# Editing a nanobody against peptide deformylase

A phenylalanine on a strand of the target, with the binder's valine and tyrosine side chains gathered against it, is the landmark of this site. The target is peptide deformylase from unclassified Flavobacteriales, and the binder is a 120-residue nanobody.

Target sequence: MKLPIYIYGHPVLRKKCKIIDSSYPDLDNLITNMFDTMSGARGVGLAAPQVGLAIKLFLIDIHFIDEENNDEVFKFKRICINPEIIEKKETLQVRESEGCLSIPSLTGDVNRSNYIKVTYLDQNFKKCTEVLRGFSARVFQHEYDHLKGVLFIDYLSNEKRKMMKKKLKNIEKGKFEQLYPIVLKK

Starting nanobody: EVQLLESGGGEVQPGGSLRLSCAASGFTGGFYVDSWYRQAPGKQREWVSVIVTDENPKYAESVKGRFTISRDNAKNTLYLQMSSLRAEDTAVYYCARYWVNINGERTYSWGQGTLVTVKP

A model of the two together, with the target as the first chain:
Amino acid sequence: MKLPIYIYGHPVLRKKCKIIDSSYPDLDNLITNMFDTMSGARGVGLAAPQVGLAIKLFLIDIHFIDEENNDEVFKFKRICINPEIIEKKETLQVRESEGCLSIPSLTGDVNRSNYIKVTYLDQNFKKCTEVLRGFSARVFQHEYDHLKGVLFIDYLSNEKRKMMKKKLKNIEKGKFEQLYPIVLKK
Amino acid sequence: EVQLLESGGGEVQPGGSLRLSCAASGFTGGFYVDSWYRQAPGKQREWVSVIVTDENPKYAESVKGRFTISRDNAKNTLYLQMSSLRAEDTAVYYCARYWVNINGERTYSWGQGTLVTVKP
């Protein structure tokens, strides 16, 4: 089932998220619904605050299907419960354009590490440890920030934020092309 | 505008070697799946090799051990080193790039192809 995506300006996007454990009610259904939501919005990552839940959970789904042969060529799919970044190489910063499903129609250049070492729990609450590089590292850091109430626009200069102020106000009011179900601040 | 441009095709004797290049332009950041495909006359296009950001290359069984895909990220260029060429390798070779950014924008781009002819 597709859940509505919470839009910039909504307080849930600024909350510090809580750790969860295996007693969290209906977690498997939530994870399924979050994947459906991410797929319907054509996203590569989705954090629980973006569906209105201030919990330490995000998903990553980067995949490629060879449409000529109807074969899945590449899949990087992760369920990350209570994630932590335990190593970040600040000297390997890469500047790339980012957007966010919660901030539609707006992008900006963000510096992020090209190398991180992370831990998280999978859907069965088993500990996973891995090194991420490149785009997977960028997506993980982006979603990890959501769990801290941090949005990619927070890294932009004061000058750039001033230039975007009217666009951000319009986004808060729902003045954008709505390609998926949404929730606005009241 | 994104573009892919192949070069390096030509005629070669059986057992010979060629190196194909694919110059990419207009792509900025994100996730890349870079592939070589080939199409022989009268046949369907078939996958040859793929290189994915941060992963080891993969090859079709028919070319494994003879072809090597590589990517020079600084030059934004994809390569296919072909050796021990056979008549069956005669085809138009295409490079393709699947690109996705963090905003979920997706593009699947193809080059126009370069002809490789292995004389019988």
């Amino acid at each position: 089932m597709k859940l509505p995506i919470y839009i910039y300006g909504h307080p849930v996007l600024r909350k510090k998220c809580k750790i969860i454990d295996s007693s969290y009610p209906d977690l498997d259904n939530l994870i399924t619904n979050m994947f459906d939501t991410m797929s319907g919005a054509r996203g590569v990552g989705l954090a629980a605050p973006q569906v209105g839940l201030a919990i330490k959970l995000f998903l990553i789904d980067i995949h490629f299907i060879d449409e000529e042969n109807n074969d899945e060529v590449f899949k990087f799919k992760r369920i990350c419960i209570n994630p932590e970044i335990i190593e970040k190489k600040e000297t390997l910063q890469v500047r790339e354009s980012e957007g966010c499903l919660s901030i539609p129609s707006l992008t900006g250049d963000v510096n992020r590490s090209n190398y991180i070492k992370v831990t998280y729990l999978d859907q069965n609450f088993k500990k996973c440890t891995e090194v991420l590089r490149g785009f997977s590292a960028r997506v993980f850091q982006h979603e990890y920030d959501h769990l801290k109430g941090v949005l990619f626009i927070d890294y932009l200069s004061n000058e750039k934020r001033k230039m975007m102020k009217k666009k951000l106000k319009n986004i808060e009011k729902g003045k954008f092309e709505q390609l998926y179900p949404i929730v606005l601040k009241k | 505008e994104v573009q892919l441009l192949e070069s390096g095709g030509g005629e070669v004797q059986p057992g010979g070697s060629l190196r194909l290049s694919c110059a990419a332009s207009g792509f900025t950041g994100g996730f890349y799946v870079d592939s070589w495909y080939r199409q022989a006359p009268g046949k369907q296009r078939e996958w040859v090799s793929v290189i994915v950001t941060d992963e080891n290359p993969k090859y079709a069984e028919s070319v494994k051990g003879r072809f090597t895909i590589s990517r020079d990220n600084a030059k934004n260029t994809l390569y296919l080193q072909m050796s021990s060429l056979r008549a069956e390798d005669t085809a138009v070779y295409y490079c393709a790039r699947y690109w996705v950014n963090i905003n979920g924008e997706r593009t699947y781009s193809w080059g126009q192809g370069t002809l490789v002819t292995v004389k019988p």

That phenylalanine is F64. The target also offers hydrophobic V73, F74 and F135 and an acidic stretch from D66 to D71. Numbering runs sequentially along each chain, following no antibody scheme. All structures and outcomes here are computed predictions, untested by experiment.

## Round 1: V100Y/N103L

In the binder's CDR3, V100 grazes target V44, I62 and F135, while N103 rests on target G99. Suppose V100Y/N103L were present: would the nanobody become a poorer binder?

Yes, it is predicted to be poorer. No reliable pose emerges, so contacts cannot show which edit is responsible. The starting design stays.

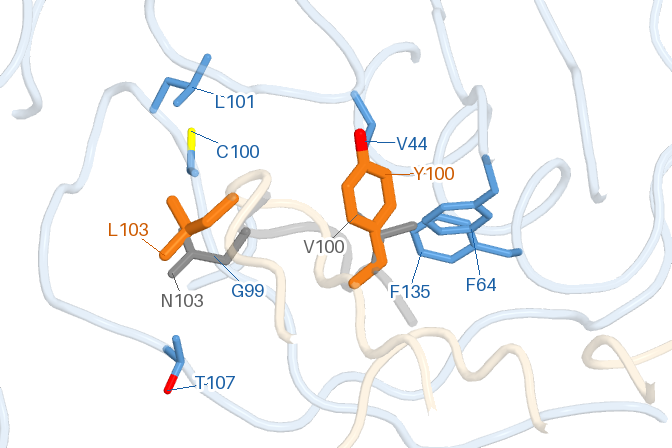
V100Y/N103L near target V44, G99 and F135, with old side chains gray, new ones orange and target residues blue. The close-ups each come from a single predicted structure, whose polar contacts are dashed; only those that persist from model to model count as bonds in the text.

## Round 2: Y108I

Y108, in CDR3, lies against target F64. Is the Y108I variant worth pursuing for binding?

No, it is predicted to bind worse and is dropped. Its placement on the target is uncertain, but isoleucine may be a poor substitute for an aromatic ring beside F64.

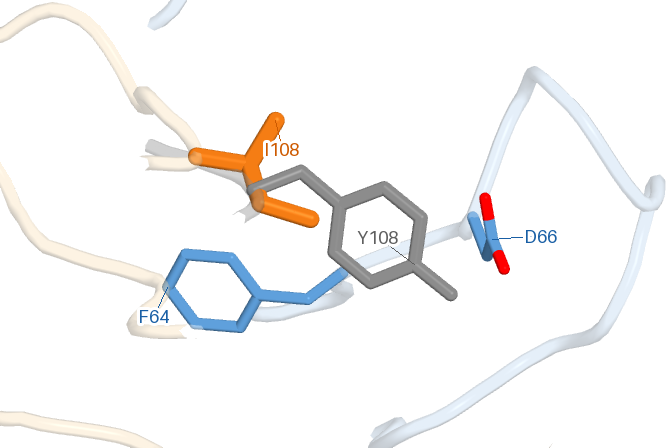
Y108I with target F64 and D66.

## Round 3: Y98L/I102L

In CDR3, Y98 touches target F64, and I102 sits among target E98, F135, R138, V139 and H142. Would ordering Y98L/I102L give me a better binder than I have now?

No, a worse one is expected. Without a dependable pose the cause stays open, and neither edit is kept.

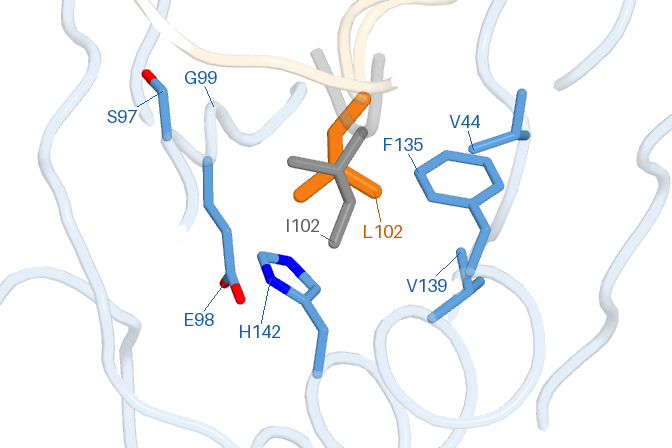
I102L with target E98, F135, V139 and H142.

## Round 4: F31L/T53D

F31 in CDR1 nestles against target I62, F74 and F135, while T53 in CDR2 has no lasting contact. Is F31L/T53D predicted to bind less well than the best design so far?

No, better binding is predicted, and both edits carry forward. L31 keeps target F74 and F135 but leaves I62, D53 brushes F135, and binder E55 loses F74. A smaller hydrophobic side chain may fit this patch more easily, though the aspartate could also contribute.

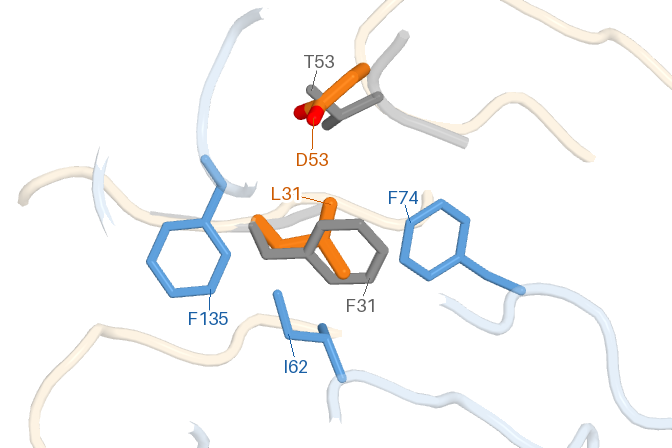
F31L/T53D with target I62, F74 and F135.

## Round 5: V52Y/I102L

V52 in CDR2 leans on target F74, and binder I102 still meets target E98, F135, R138, V139 and H142. What's the binding verdict on V52Y/I102L?

Favorable: binding is predicted to be stronger, and both edits stay. Y52 hydrogen-bonds to target D66 and D71 and lies against V73, while L102 keeps the old neighbors except F135. The pose shifts: binder Y37 moves its hydrogen bond from target D66 to E68, binder V33 trades target F64 for V73, binder L31 gains F64, and binder R45 loses a salt bridge to E68.

Tyrosine's hydroxyl plausibly suits the acidic stretch, but its effect cannot be separated from the leucine's.

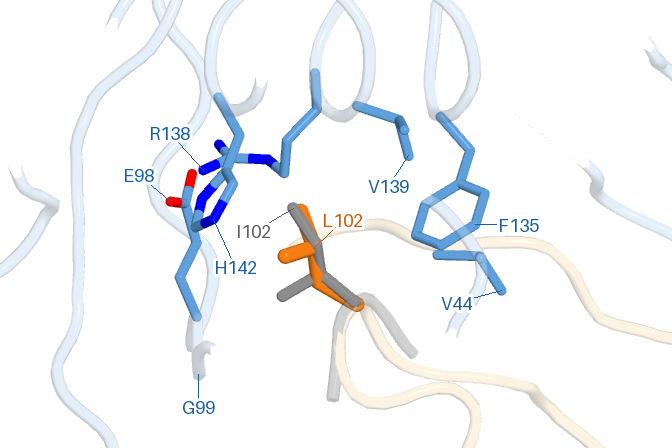
I102L with target E98, R138, V139 and H142.

## Round 6: Y98T/L102H

Binder Y98 now touches target F64 and E67, and binder L102 meets target E98, R138, V139 and H142. Suppose Y98T/L102H were present: would binding suffer?

Yes, the predicted loss is large, and the pair is discarded. No trustworthy pose results. Both edits put more polar side chains at packing positions, which may be the cost.

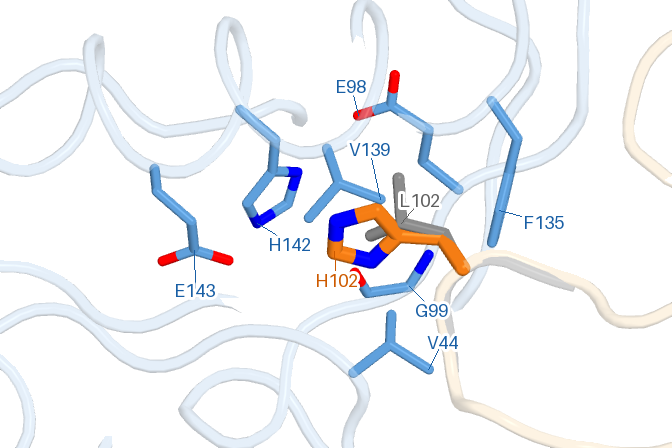
L102H with target E98, V139, H142 and E143.

## Round 7: T28A/L31I

In CDR1, T28 touches target E96, and L31 sits against target F64, F74 and F135. Is T28A/L31I worth pursuing for binding?

No, its modelled binding is worse, so it is set aside. A28 makes a backbone hydrogen bond to E96, and I31 keeps the same phenylalanines. Binder K58 gains target N69, while binder Y37 stops packing against target E68. These contacts do not clearly explain the decline.

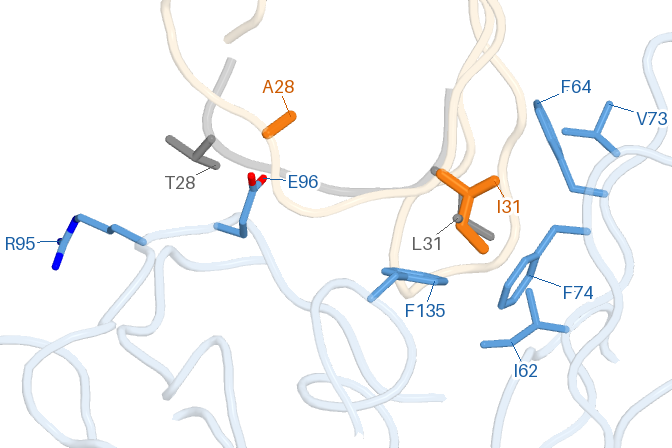
T28A/L31I with target F64, F74, E96 and F135.

## Round 8: G29R

G29 in CDR1 only skims target E96. Would ordering G29R give me a better binder than I have now?

No, a far worse one is predicted, so glycine stays. R29 reaches target V94 and E96, but the pose shifts. Framework Y37 and W47 lose target E68, although binder V33, Y98 and L102 gain hydrophobic contacts. Making room for arginine may pull the framework away from the acidic loop.

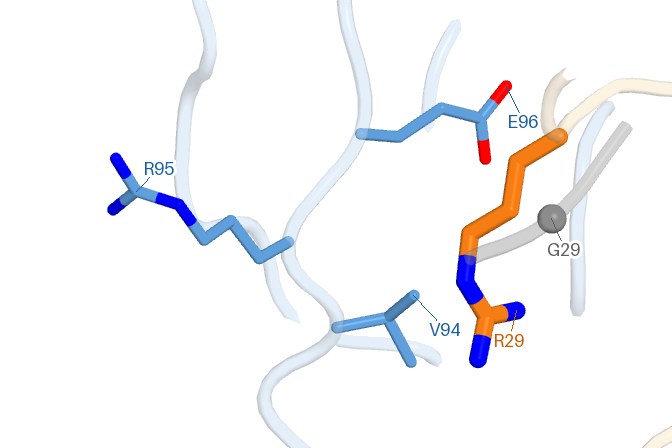
G29R with target V94, R95 and E96.

## Round 9: L31I/V33H

In CDR1, L31 contacts target F64, F74 and F135, and V33 rests on target V73. Would L31I/V33H be expected to bind less well than the best design so far?

Yes, much weaker binding is predicted, and neither edit is kept. The complex has no convincing arrangement. Histidine may be too bulky or polar beside V73, though the isoleucine could share the blame.

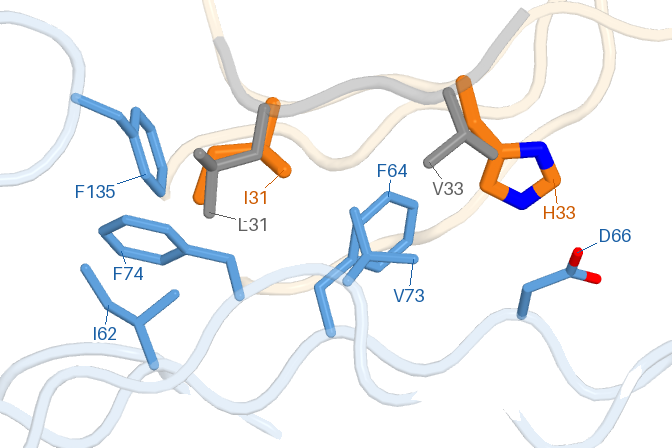
L31I/V33H with target F64, V73, F74 and F135.

## Round 10: L31Y/Y98L

Binder L31 and Y98 share target F64, with L31 also meeting target F74 and F135, and Y98 target E67. What's the binding verdict on L31Y/Y98L?

Unfavorable: computed binding is far weaker, and the pair is dropped. No reliable pose is available to explain it. Tyrosine might crowd the phenylalanines, or the ring at binder position 98 might be missed.

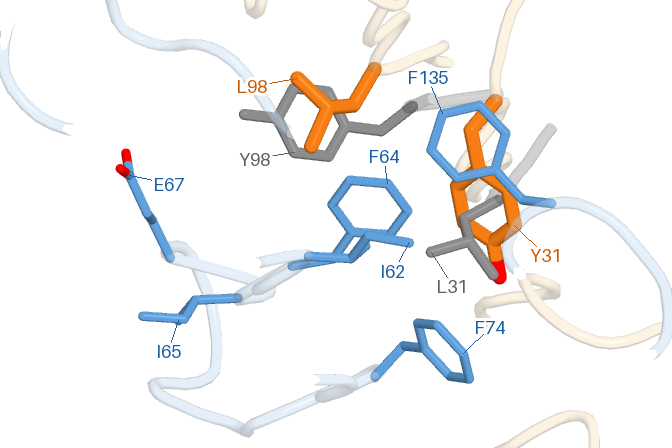
L31Y/Y98L with target F64, E67, F74 and F135.

## Round 11: V100L

V100 in CDR3 now lies against target F64 and F135. Suppose V100L were present: would this be a poorer binder?

No, it is predicted to be a better one, and the edit carries forward. L100 keeps both phenylalanines and also reaches target V44. Leucine's extra carbon probably fills hydrophobic space that valine leaves open. Bigger may not always help, since tyrosine here belongs to the losing pair of round 1.

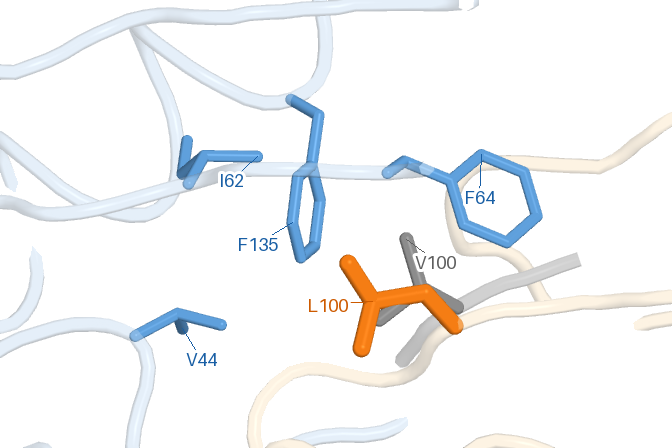
V100L with target V44, I62, F64 and F135.

## Round 12: L31Y/N103H

Binder L31 sits among target F64, F74 and F135. Binder N103 touches target G99 and hydrogen-bonds to the backbone of target C100. Is L31Y/N103H worth pursuing for binding?

No, it is expected to bind far worse and is not kept. Its pose is unresolved. A hydroxyl-bearing ring may suit the hydrophobic patch poorly, or histidine may fail to reproduce asparagine's hydrogen bond.

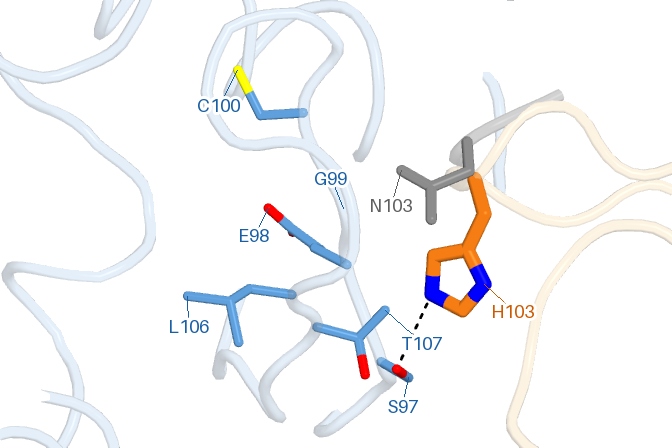
N103H with target G99, C100 and T107.

## Round 13: W99T

W99 in CDR3 makes only glancing contact with target F64. Would ordering W99T give me a better binder than I have now?

Yes, a better one is predicted, and it becomes the best design so far. T99 likewise just grazes F64, so contacts do not explain the gain. The smaller residue may let the loop settle more comfortably.

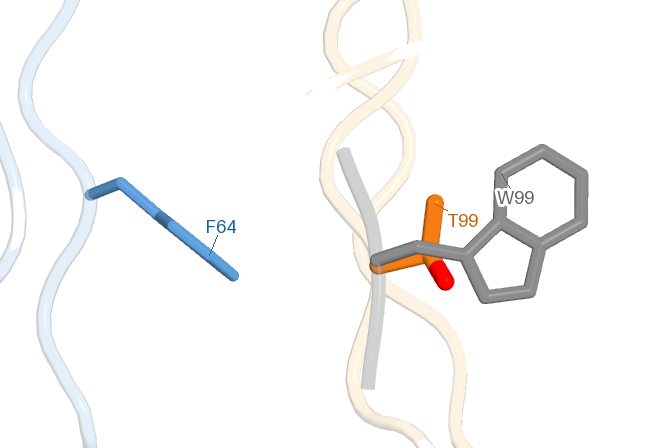
W99T with target F64.

## Round 14: R106S

R106 in CDR3 hydrogen-bonds to the backbone of target H63. Is R106S predicted to bind less well than the best design so far?

Yes, weaker binding is expected, so arginine stays. S106 has no persistent contact with the target, probably because serine is too short to reach that backbone.

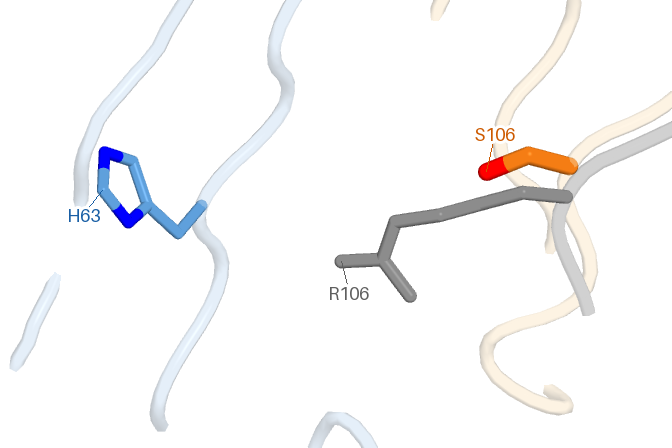
R106S with target H63.

## Round 15: T99I/G104K

In CDR3, T99 brushes target F64, and G104 lightly touches target R42 and V44. What's the binding verdict on T99I/G104K?

Unfavorable: predicted binding is weaker, and both edits are dropped. I99 still only brushes F64, K104 meets target G43 and L101, and binder L100 gains packing with target F135. However, binder N103 loses target G99 and its hydrogen bond to C100, and binder T28 loses a backbone hydrogen bond to target S97. Replacing a flexible glycine may distort the loop, though neither edit is tested alone.

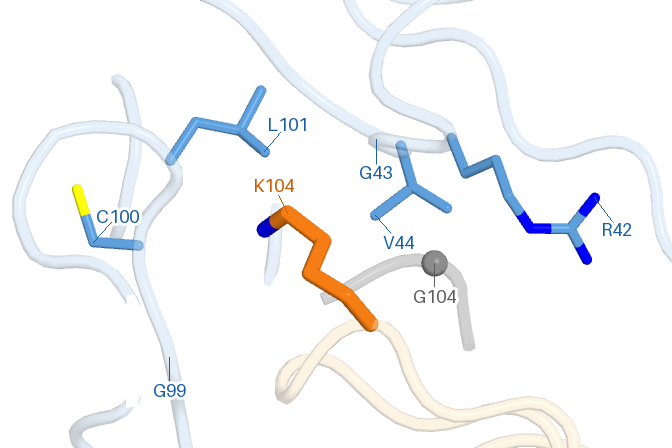
G104K with target R42, G43, V44 and L101.

## The resulting design

The overall best comes from round 13 and carries F31L/V52Y/T53D/W99T/V100L/I102L. It is predicted to bind far better than the start, with a confidently modelled interface.

Final nanobody: EVQLLESGGGEVQPGGSLRLSCAASGFTGGLYVDSWYRQAPGKQREWVSVIYDDENPKYAESVKGRFTISRDNAKNTLYLQMSSLRAEDTAVYYCARYTLNLNGERTYSWGQGTLVTVKP

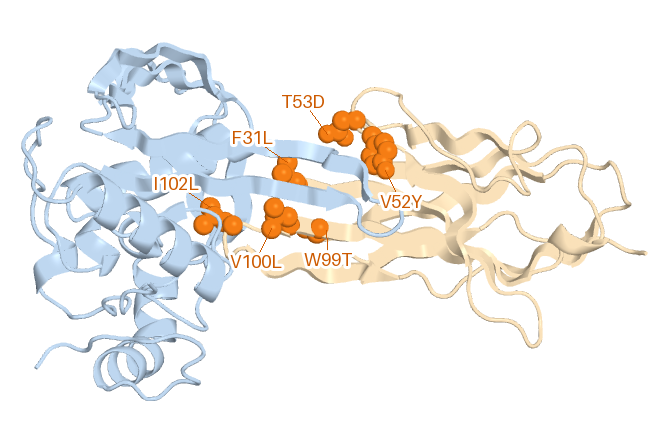
The final complex, with the target pale blue, the binder pale orange and side chains that differ from the start as orange spheres.

## What does this target want from a binder?

The predictions favor hydrophobic packing around target V44, F64, F74 and F135, supplied by binder leucines at 31, 100 and 102 and tyrosine at 98. Of these, only L100 is tested alone. Single edits also favor threonine over tryptophan at binder position 99 and, in the starting design, tyrosine over isoleucine at 108.

Along the acidic stretch they favor hydrogen-bond donors and positive charge: binder Y52 for target D66 and D71, binder Y37 for E68, and binder K58 for D71. Binder T28, N103 and R106 add hydrogen bonds to the target's backbone.

In the binder, the predictions argue against arginine at 29 and serine at 106. Paired edits also cast doubt, less conclusively, on isoleucine or tyrosine at 31, histidine at 33, 102 or 103, lysine at 104, and removing the ring at 98.